User: The target is an archaeal HTH luxR-type domain-containing protein: MALTDRERQILRLHADGLSDYKIARKLKMETPNVTRSRNNALKKLRCAKADLEFANSLTIHGSRKQ
The starting antibody Fv is: VH: QVQLQQPGAELVKPGASVKLSCKASGYTFTRFEIHWVKQRPGHGLEWIGEIDPEDDDTNYNEKIQKKATLTADKSSSTAFMQLSSLTSEDSAVYYCARPGLGGGMAVWGAGTTVTVSS VL: DILLTQSPAILSVSPGERVSFSCRASQSIMDNLHWYQQRTNGSPRLLIKYATTSLSGIPSRFSGSGSGTDFTLSINSVESEDIANYYCQQDFHPPYTFGSGTKLEIK

Co-folded model of the target and the binder:
């Protein structure tokens, strides 16, 4: 579920406020491919967040002493 | 705190040129492109083009490129659009806008009303 | 050019009603579709980015849906301050294009 180098690059540029079109120009890609890569990266992040929440649920119930 | 400041009005004669300014503040000017958008009464919004102040790279709407020239001045954090050979069809409100994080035009100037009249 | 067709041109509703704004693209633009509100004498205001993501500070009554070619902006209970024109805009391919707009009126 790790982000690829291209996915990390696209997410950094997107977080800086660049549109998928502008990212495509900077990376010499086609805009549809940037959009697809960004969506794949976001899906990976959502899955990772869900896994961490599941793990934290087990940790919280098992480790909290309040 | 992020602002784009535009003068309110410009009155110009047919055939002349006008240079519209868009002064940015509250952020690092070179980190975001500046877009320009035209709005004629009753005609909605039309994208004119964009400029990246970091390297002066521009991208124009092909219909509008013959009218508009986009420039940027890093030292004053100001983007400019020059409109040439003005006709009555160029009478409009012209907005500058900046994207937000992750795209979309999140910050807009108040717009400059250009009136082309004899 | 990617054409964005907004319908209807005018929506006239009573306060508290649900309203939906349609935007259709002439080709797939995936989720590269943004919604703006413009009140009389005001600048456009970004409401929804990437079809479904609300901006901070936007009232929760606004929501967006769709992908590909068919997109919808909804207000689940219209308020008088919502009187405005609403525009969709794509940034999938240049030139960026806006829809023709839908005017919201309150009866």
């Amino acid at each position: 579920m790790a982000l690829t180098d291209r996915e990390r690059q696209i997410l950094r540029l997107h977080a800086d406020g660049l549109s998928d079109y502008k990212i495509a120009r900077k990376l010499k890609m086609e805009t549809p491919n940037v959009t697809r890569s960004r969506n794949n990266a976001l899906k990976k992040l959502r899955c990772a967040k869900a896994d961490l929440e599941f793990a934290n649920s087990l940790t919280i119930h098992g480790s909290r002493k309040q | 705190q992020v602002q784009l400041q535009q003068p309110g009005a410009e009155l110009v004669k047919p055939g002349a040129s006008v240079k519209l300014s868009c002064k940015a503040s509250g952020y690092t000017f070179t980190r975001f492109e500046i877009h320009w958008v035209k709005q004629r009464p009753g005609h909605g919004l039309e994208w004119i083009g964009e400029i990246d102040p970091e390297d002066d790279d521009t991208n124009y709407n092909e219909k509008i490129q013959k009218k508009a020239t986009l420039t940027a001045d890093k030292s004053s954090s100001t983007a400019f659009m020059q409109l040439s050979s003005l006709t009555s069809e160029d009478s409009a409100v012209y907005y500058c806008a900046r994207p937000g994080l992750g795209g979309g035009m999140a910050v807009w100037g108040a717009g400059t009303t250009v009136t082309v009249s004899s | 050019d990617i054409l964005l067709t907004q319908s209807p041109a005018i929506l006239s509703v009573s306060p508290g009603e649900r309203v939906s704004f349609s935007c259709r693209a002439s080709q797939s633009i995936m989720d590269n579709l943004h919604w703006y509100q413009q009140r009389t004498n005001g600048s456009p205001r970004l409401l929804i980015k990437y079809a479904t993501t609300s901006l901070s500070g936007i009232p929760s009554r606004f929501s967006g849906s769709g992908s590909g070619t068919d997109f919808t902006l909804s207000i689940n209970s219209v308020e008088s301050e919502d009187i405005a024109n609403y525009y969709c805009q794509q940034d999938f391919h240049p030139p960026y294009t806006f829809g023709s707009g839908t005017k919201l009126e309150i009866k």
Where do they meet?

Advisor: The site covers the target's helical His14 to Asp16, the Gly17 to Ser19 loop, and helical stretches at Asp20 to Lys22 and Thr31 to Asn39. HC and LC mark the antibody's heavy and light chains, each numbered sequentially. All structures and binding effects here are computed predictions, not experimental findings.

User: HC Glu50 forms a salt bridge with target Lys22. What does HC p.Glu50Arg do?

Advisor: It is predicted to be severely damaging, and no reliable complex emerges. Reversing the charge probably turns attraction to Lys22 into repulsion.

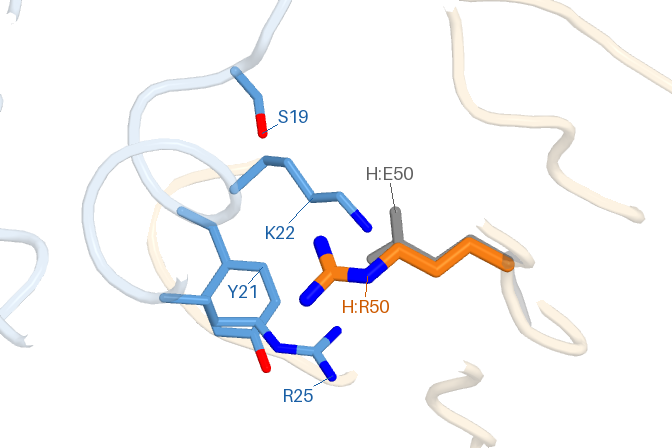
HC p.Glu50Arg near target Lys22 and Arg25, with the old side chain gray, the new one orange and target residues blue. The close-ups each come from a single predicted structure, whose polar contacts are dashed; a bond that most other predictions lack is treated as absent in the text.

User: And LC p.Tyr50Ala? That tyrosine lies against target His14 and Arg38.

Advisor: This mutant is a better predicted binder and becomes the parent sequence. Alanine only grazes Arg38, but contacts rearrange elsewhere. HC Glu33 reaches target Leu18 and Lys22, and LC Asp31 hydrogen-bonds to target Asn39, while HC Asp52, Asp57 and Asn59 lose polar links to target Lys22, Arg25 and Tyr21, respectively. Removing the large ring may let the antibody settle differently.

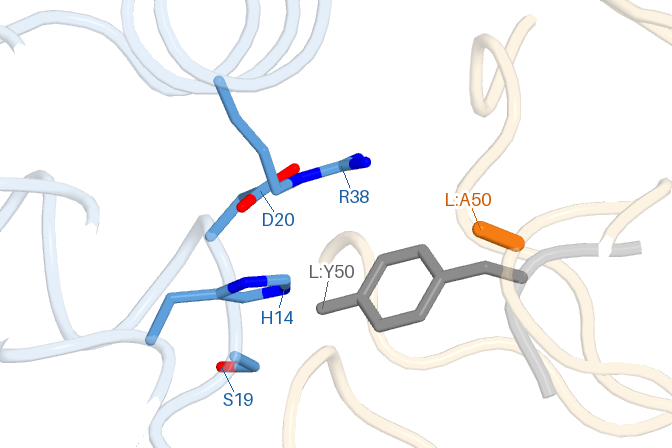
LC p.Tyr50Ala beside target His14 and Arg38.

User: HC Arg31 pairs with target Asp16, and HC Phe32 rests against the same residue. What about HC p.Arg31Leu + p.Phe32Tyr?

Advisor: Together they are expected to hurt badly, leaving no dependable binding geometry. Losing the salt bridge is a plausible cause, but neither change is tested alone.

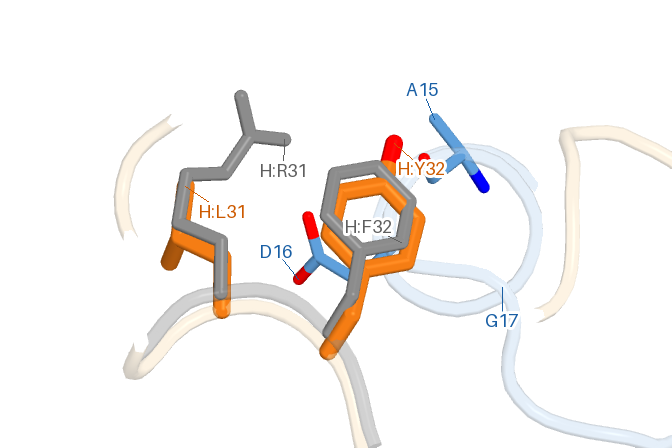
HC p.Arg31Leu + p.Phe32Tyr near target Ala15, Asp16 and Gly17.

User: HC Leu101 packs against target Ala15. How does HC p.Leu101Val fare?

Advisor: It is expected to enhance affinity and joins the parent sequence. Valine keeps the Ala15 contact. A shorter side chain may fit more easily, though the contacts alone do not explain the gain.

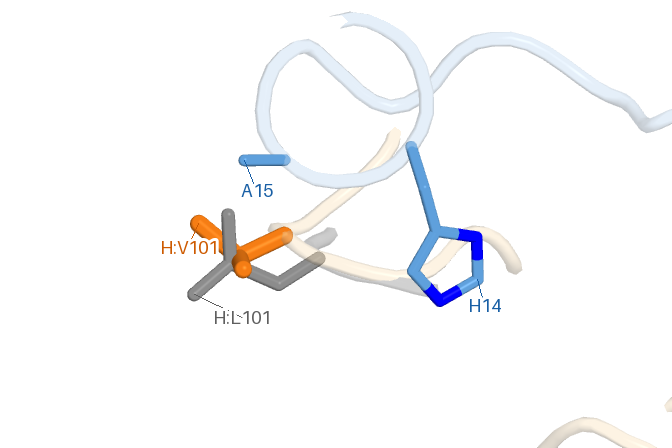
HC p.Leu101Val beside target His14 and Ala15.

User: What happens with HC p.Gly100Tyr, where the glycine just brushes target Gly17?

Advisor: The mutant is a much poorer predicted binder, with no trustworthy placement on the target. There is probably no room for a ring, or the CDR-H3 loop needs glycine's flexible backbone.

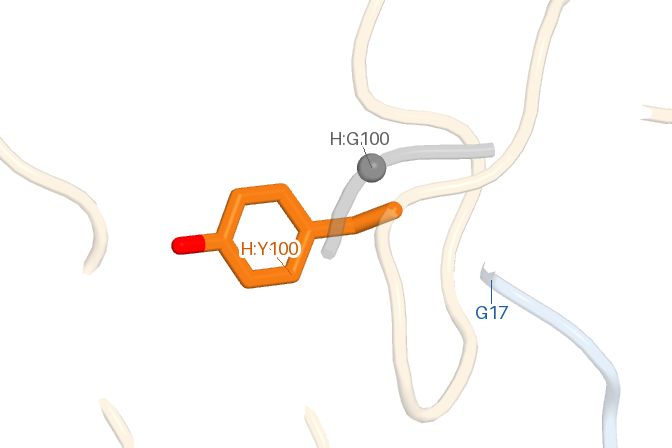
HC p.Gly100Tyr near target Gly17.

User: HC Val101 sits against target Ala15. What about HC p.Val101Ser?

Advisor: It is predicted to be tolerated, with no real difference, so the parent sequence keeps valine. Serine still touches Ala15 and adds a hydrogen bond to its backbone. That bond may simply offset the lost hydrophobic surface.

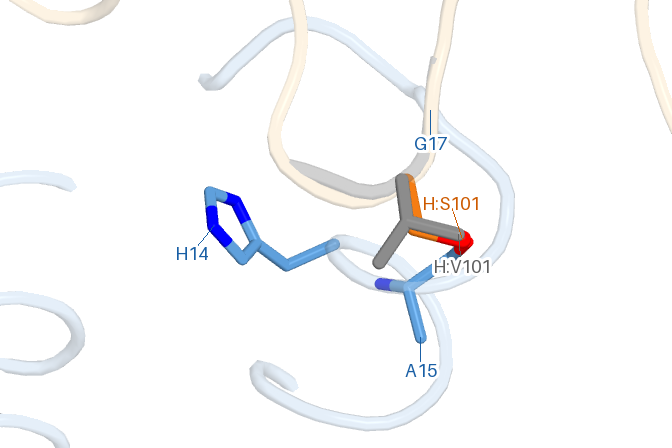
HC p.Val101Ser beside target His14, Ala15 and Gly17.

User: HC Gly103 lightly touches target His14 and Gly17. What does HC p.Gly103Ser do?

Advisor: Affinity is expected to fall sharply, and no convincing complex forms. Even a small side chain may crowd the target or distort the loop, whose neighboring HC Gly102 makes a backbone hydrogen bond with target His14.

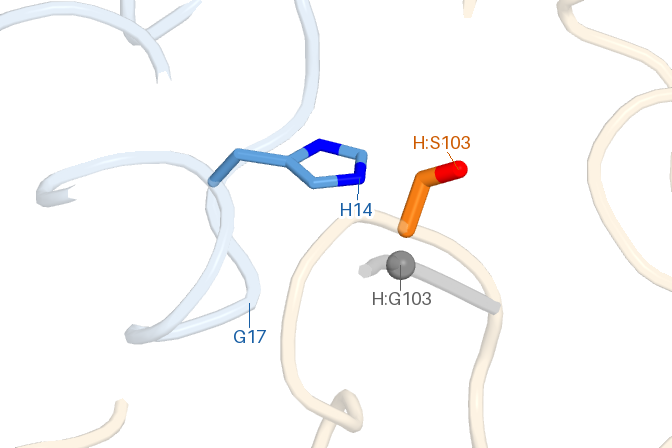
HC p.Gly103Ser near target His14 and Gly17.

User: And LC p.Tyr96Ile? In the parent sequence, this tyrosine hydrogen-bonds to target Ser19.

Advisor: This change is predicted to be highly damaging. Isoleucine barely reaches target Tyr21, and the antibody shifts. HC Asp52, Asp57 and Asn59 regain their earlier links, but HC Arg31 and Phe32 lose target Asp16, and HC Glu33 loses target Leu18. The tyrosine probably helps fix the antibody's orientation.

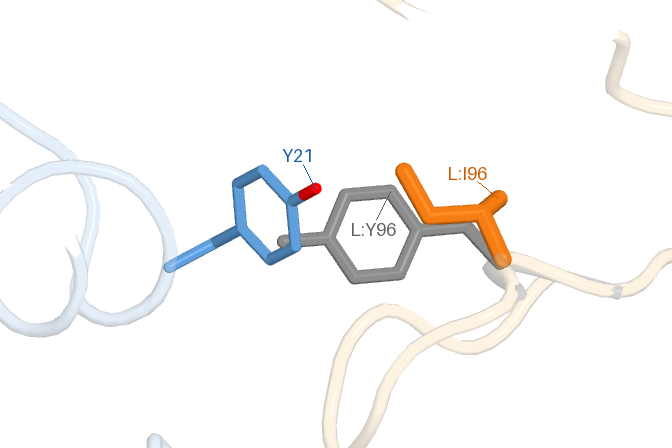
LC p.Tyr96Ile beside target Tyr21.

User: What about HC p.Val101Ser + LC p.Ala50His? The valine contacts target Ala15, and the alanine grazes target Arg38.

Advisor: The pair is predicted to be advantageous, and both changes enter the parent sequence. Serine again bonds to the Ala15 backbone, while histidine packs against Arg38. Since serine alone is neutral, histidine probably supplies the gain, possibly with serine's help. Its smaller ring may fill space that tyrosine crowds and alanine leaves empty.

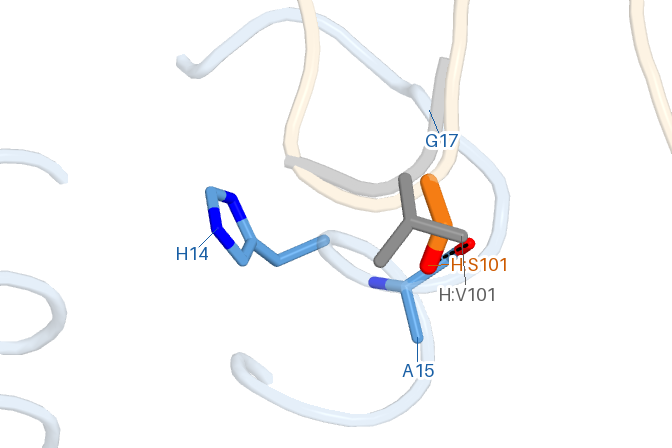
HC p.Val101Ser, one of the two changes, beside target His14, Ala15 and Gly17.

User: HC Ser101 now bonds to target Ala15, and LC Asn32 touches target Asp20 and hydrogen-bonds to target Thr35. How does HC p.Ser101Val + LC p.Asn32Asp fare?

Advisor: It is a far poorer predicted binder, without a credible docked structure. Valine is acceptable in earlier mutants, so suspicion falls on the aspartate, which would put a negative charge against Asp20.

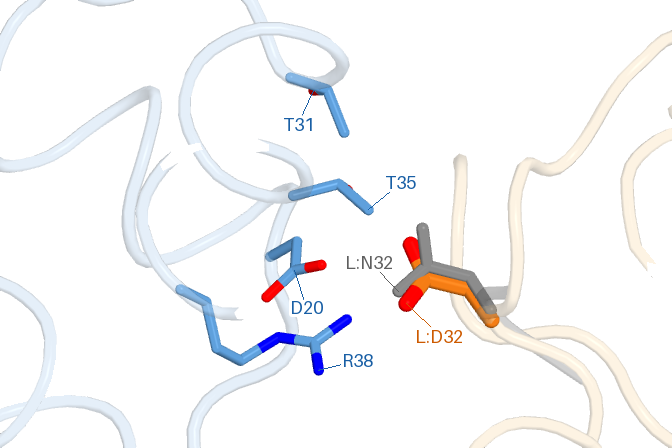
LC p.Asn32Asp, one of the two changes, near target Asp20, Thr35 and Arg38.

User: HC Arg31 bonds to the target's Ala15 backbone and pairs with its Asp16, which HC Phe32 also touches. What about HC p.Arg31Ile + p.Phe32Tyr?

Advisor: These are expected to reduce affinity. Isoleucine packs against Asp16 and tyrosine against Asp16 and Gly17. HC Gly102 gains a hydrogen bond to target His14, while HC Glu33 loses target Leu18. Packing probably cannot replace arginine's polar bonds, although both unfavorable mutants at this spot also carry HC Tyr32.

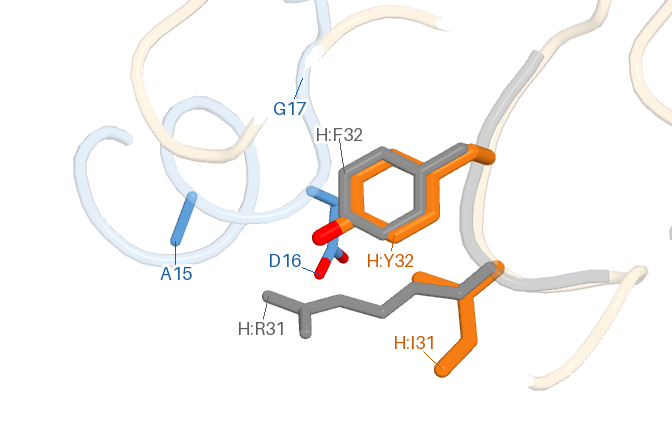
HC p.Arg31Ile + p.Phe32Tyr beside target Ala15, Asp16 and Gly17.

User: And LC p.Met30Leu + p.Asp91Glu? The methionine lies across target Pro32, Thr35 and Arg36, and the aspartate touches target Ser19.

Advisor: The combination is predicted to be tolerated but brings no gain, so the parent sequence stands. Leucine keeps Pro32 and Thr35 but loses Arg36, glutamate still touches Ser19, and LC His50 gains a hydrogen bond to target Arg38. Both changes conserve side-chain character, which may explain the even result.

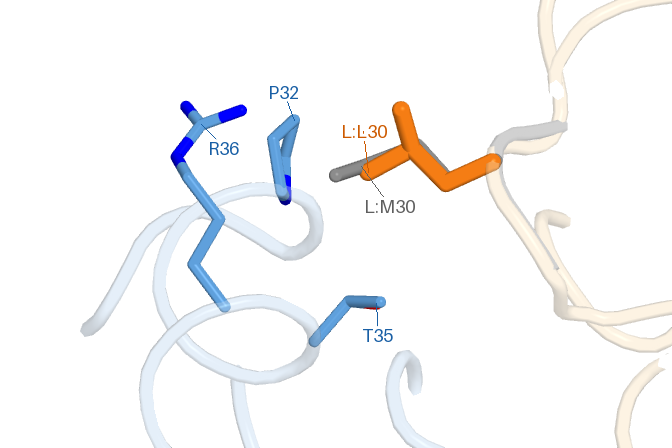
LC p.Met30Leu, one of the two changes, beside target Pro32, Thr35 and Arg36.

User: LC Tyr96 hydrogen-bonds to target Ser19. What does LC p.Tyr96Phe do?

Advisor: It is expected to hurt, though less than isoleucine does. Phenylalanine packs against target Tyr21 but has no hydroxyl for Ser19. The two mutants suggest that both the ring and the hydroxyl contribute.

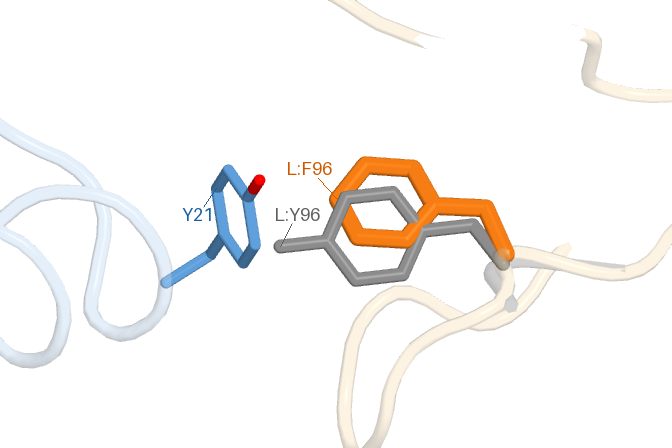
LC p.Tyr96Phe beside target Tyr21.

User: What about HC p.Ser101Lys + LC p.Asp31Tyr? The serine bonds to target Ala15. The aspartate pairs with target Arg38 and hydrogen-bonds to target Asn39, but sits near the like-charged target Asp20.

Advisor: The mutant is a much poorer predicted binder, and its placement cannot be trusted. Tyrosine gives up the Arg38 salt bridge, and lysine may be too long or too charged beside Ala15. Either could be responsible.

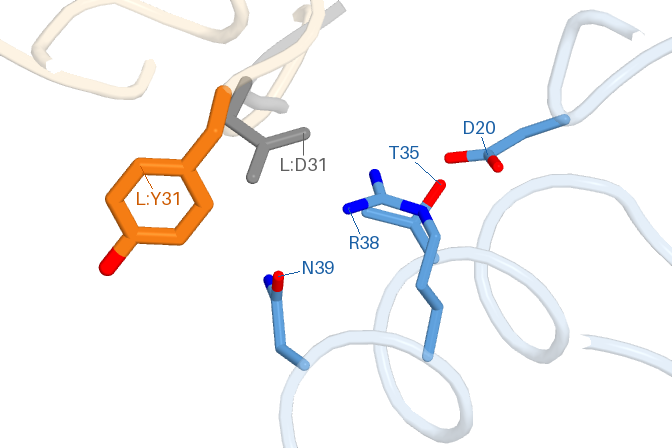
LC p.Asp31Tyr, one of the two changes, near target Asp20, Arg38 and Asn39.

User: And HC p.Gly100Asp + LC p.Asp31Ser, replacing the glycine near target Gly17 and that same partner of target Arg38?

Advisor: This pair is expected to reduce affinity greatly, again with no reliable complex. It removes the salt bridge and adds a charged side chain where tyrosine is already unfavorable, so the two effects cannot be separated.

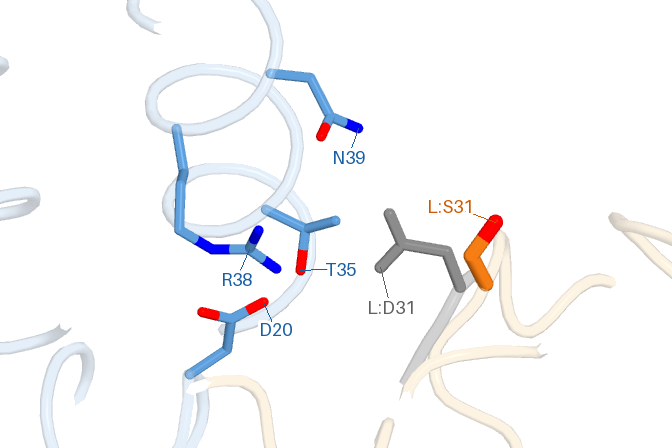
LC p.Asp31Ser, one of the two changes, near target Asp20, Arg38 and Asn39.

User: Which design comes out best overall?

Advisor: The one carrying HC p.Leu101Ser + LC p.Tyr50His relative to the start. It is a far better predicted binder, with a confidently modelled interface: VH: QVQLQQPGAELVKPGASVKLSCKASGYTFTRFEIHWVKQRPGHGLEWIGEIDPEDDDTNYNEKIQKKATLTADKSSSTAFMQLSSLTSEDSAVYYCARPGSGGGMAVWGAGTTVTVSS VL: DILLTQSPAILSVSPGERVSFSCRASQSIMDNLHWYQQRTNGSPRLLIKHATTSLSGIPSRFSGSGSGTDFTLSINSVESEDIANYYCQQDFHPPYTFGSGTKLEIK

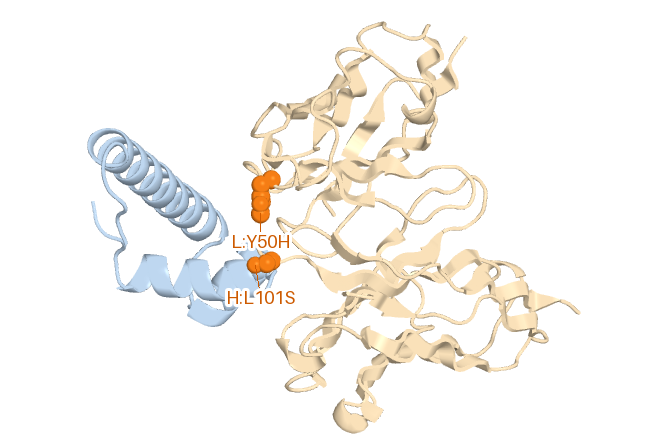
The final complex, with the target pale blue, the binder pale orange and side chains that differ from the start as orange spheres.

User: What does this target want from a binder?

Advisor: The predictions favor complementary charges: HC Glu50, supported by HC Glu33, at target Lys22, and probably HC Arg31 at target Asp16 and LC Asp31 at target Arg38, though those two are only changed alongside other positions. They favor a compact CDR-H3 against target His14 to Gly17, with glycines at HC 100 and 103 and serine or valine at HC 101.

On the light chain, they favor Tyr96 with its hydroxyl at target Ser19, histidine at 50 against target Arg38, neutral Asn32 beside target Asp20, and a hydrophobic residue at 30 over target Pro32 and Thr35. They argue against a positive charge facing Lys22, extra negative charge beside Asp20, and side chains at those two CDR-H3 glycines.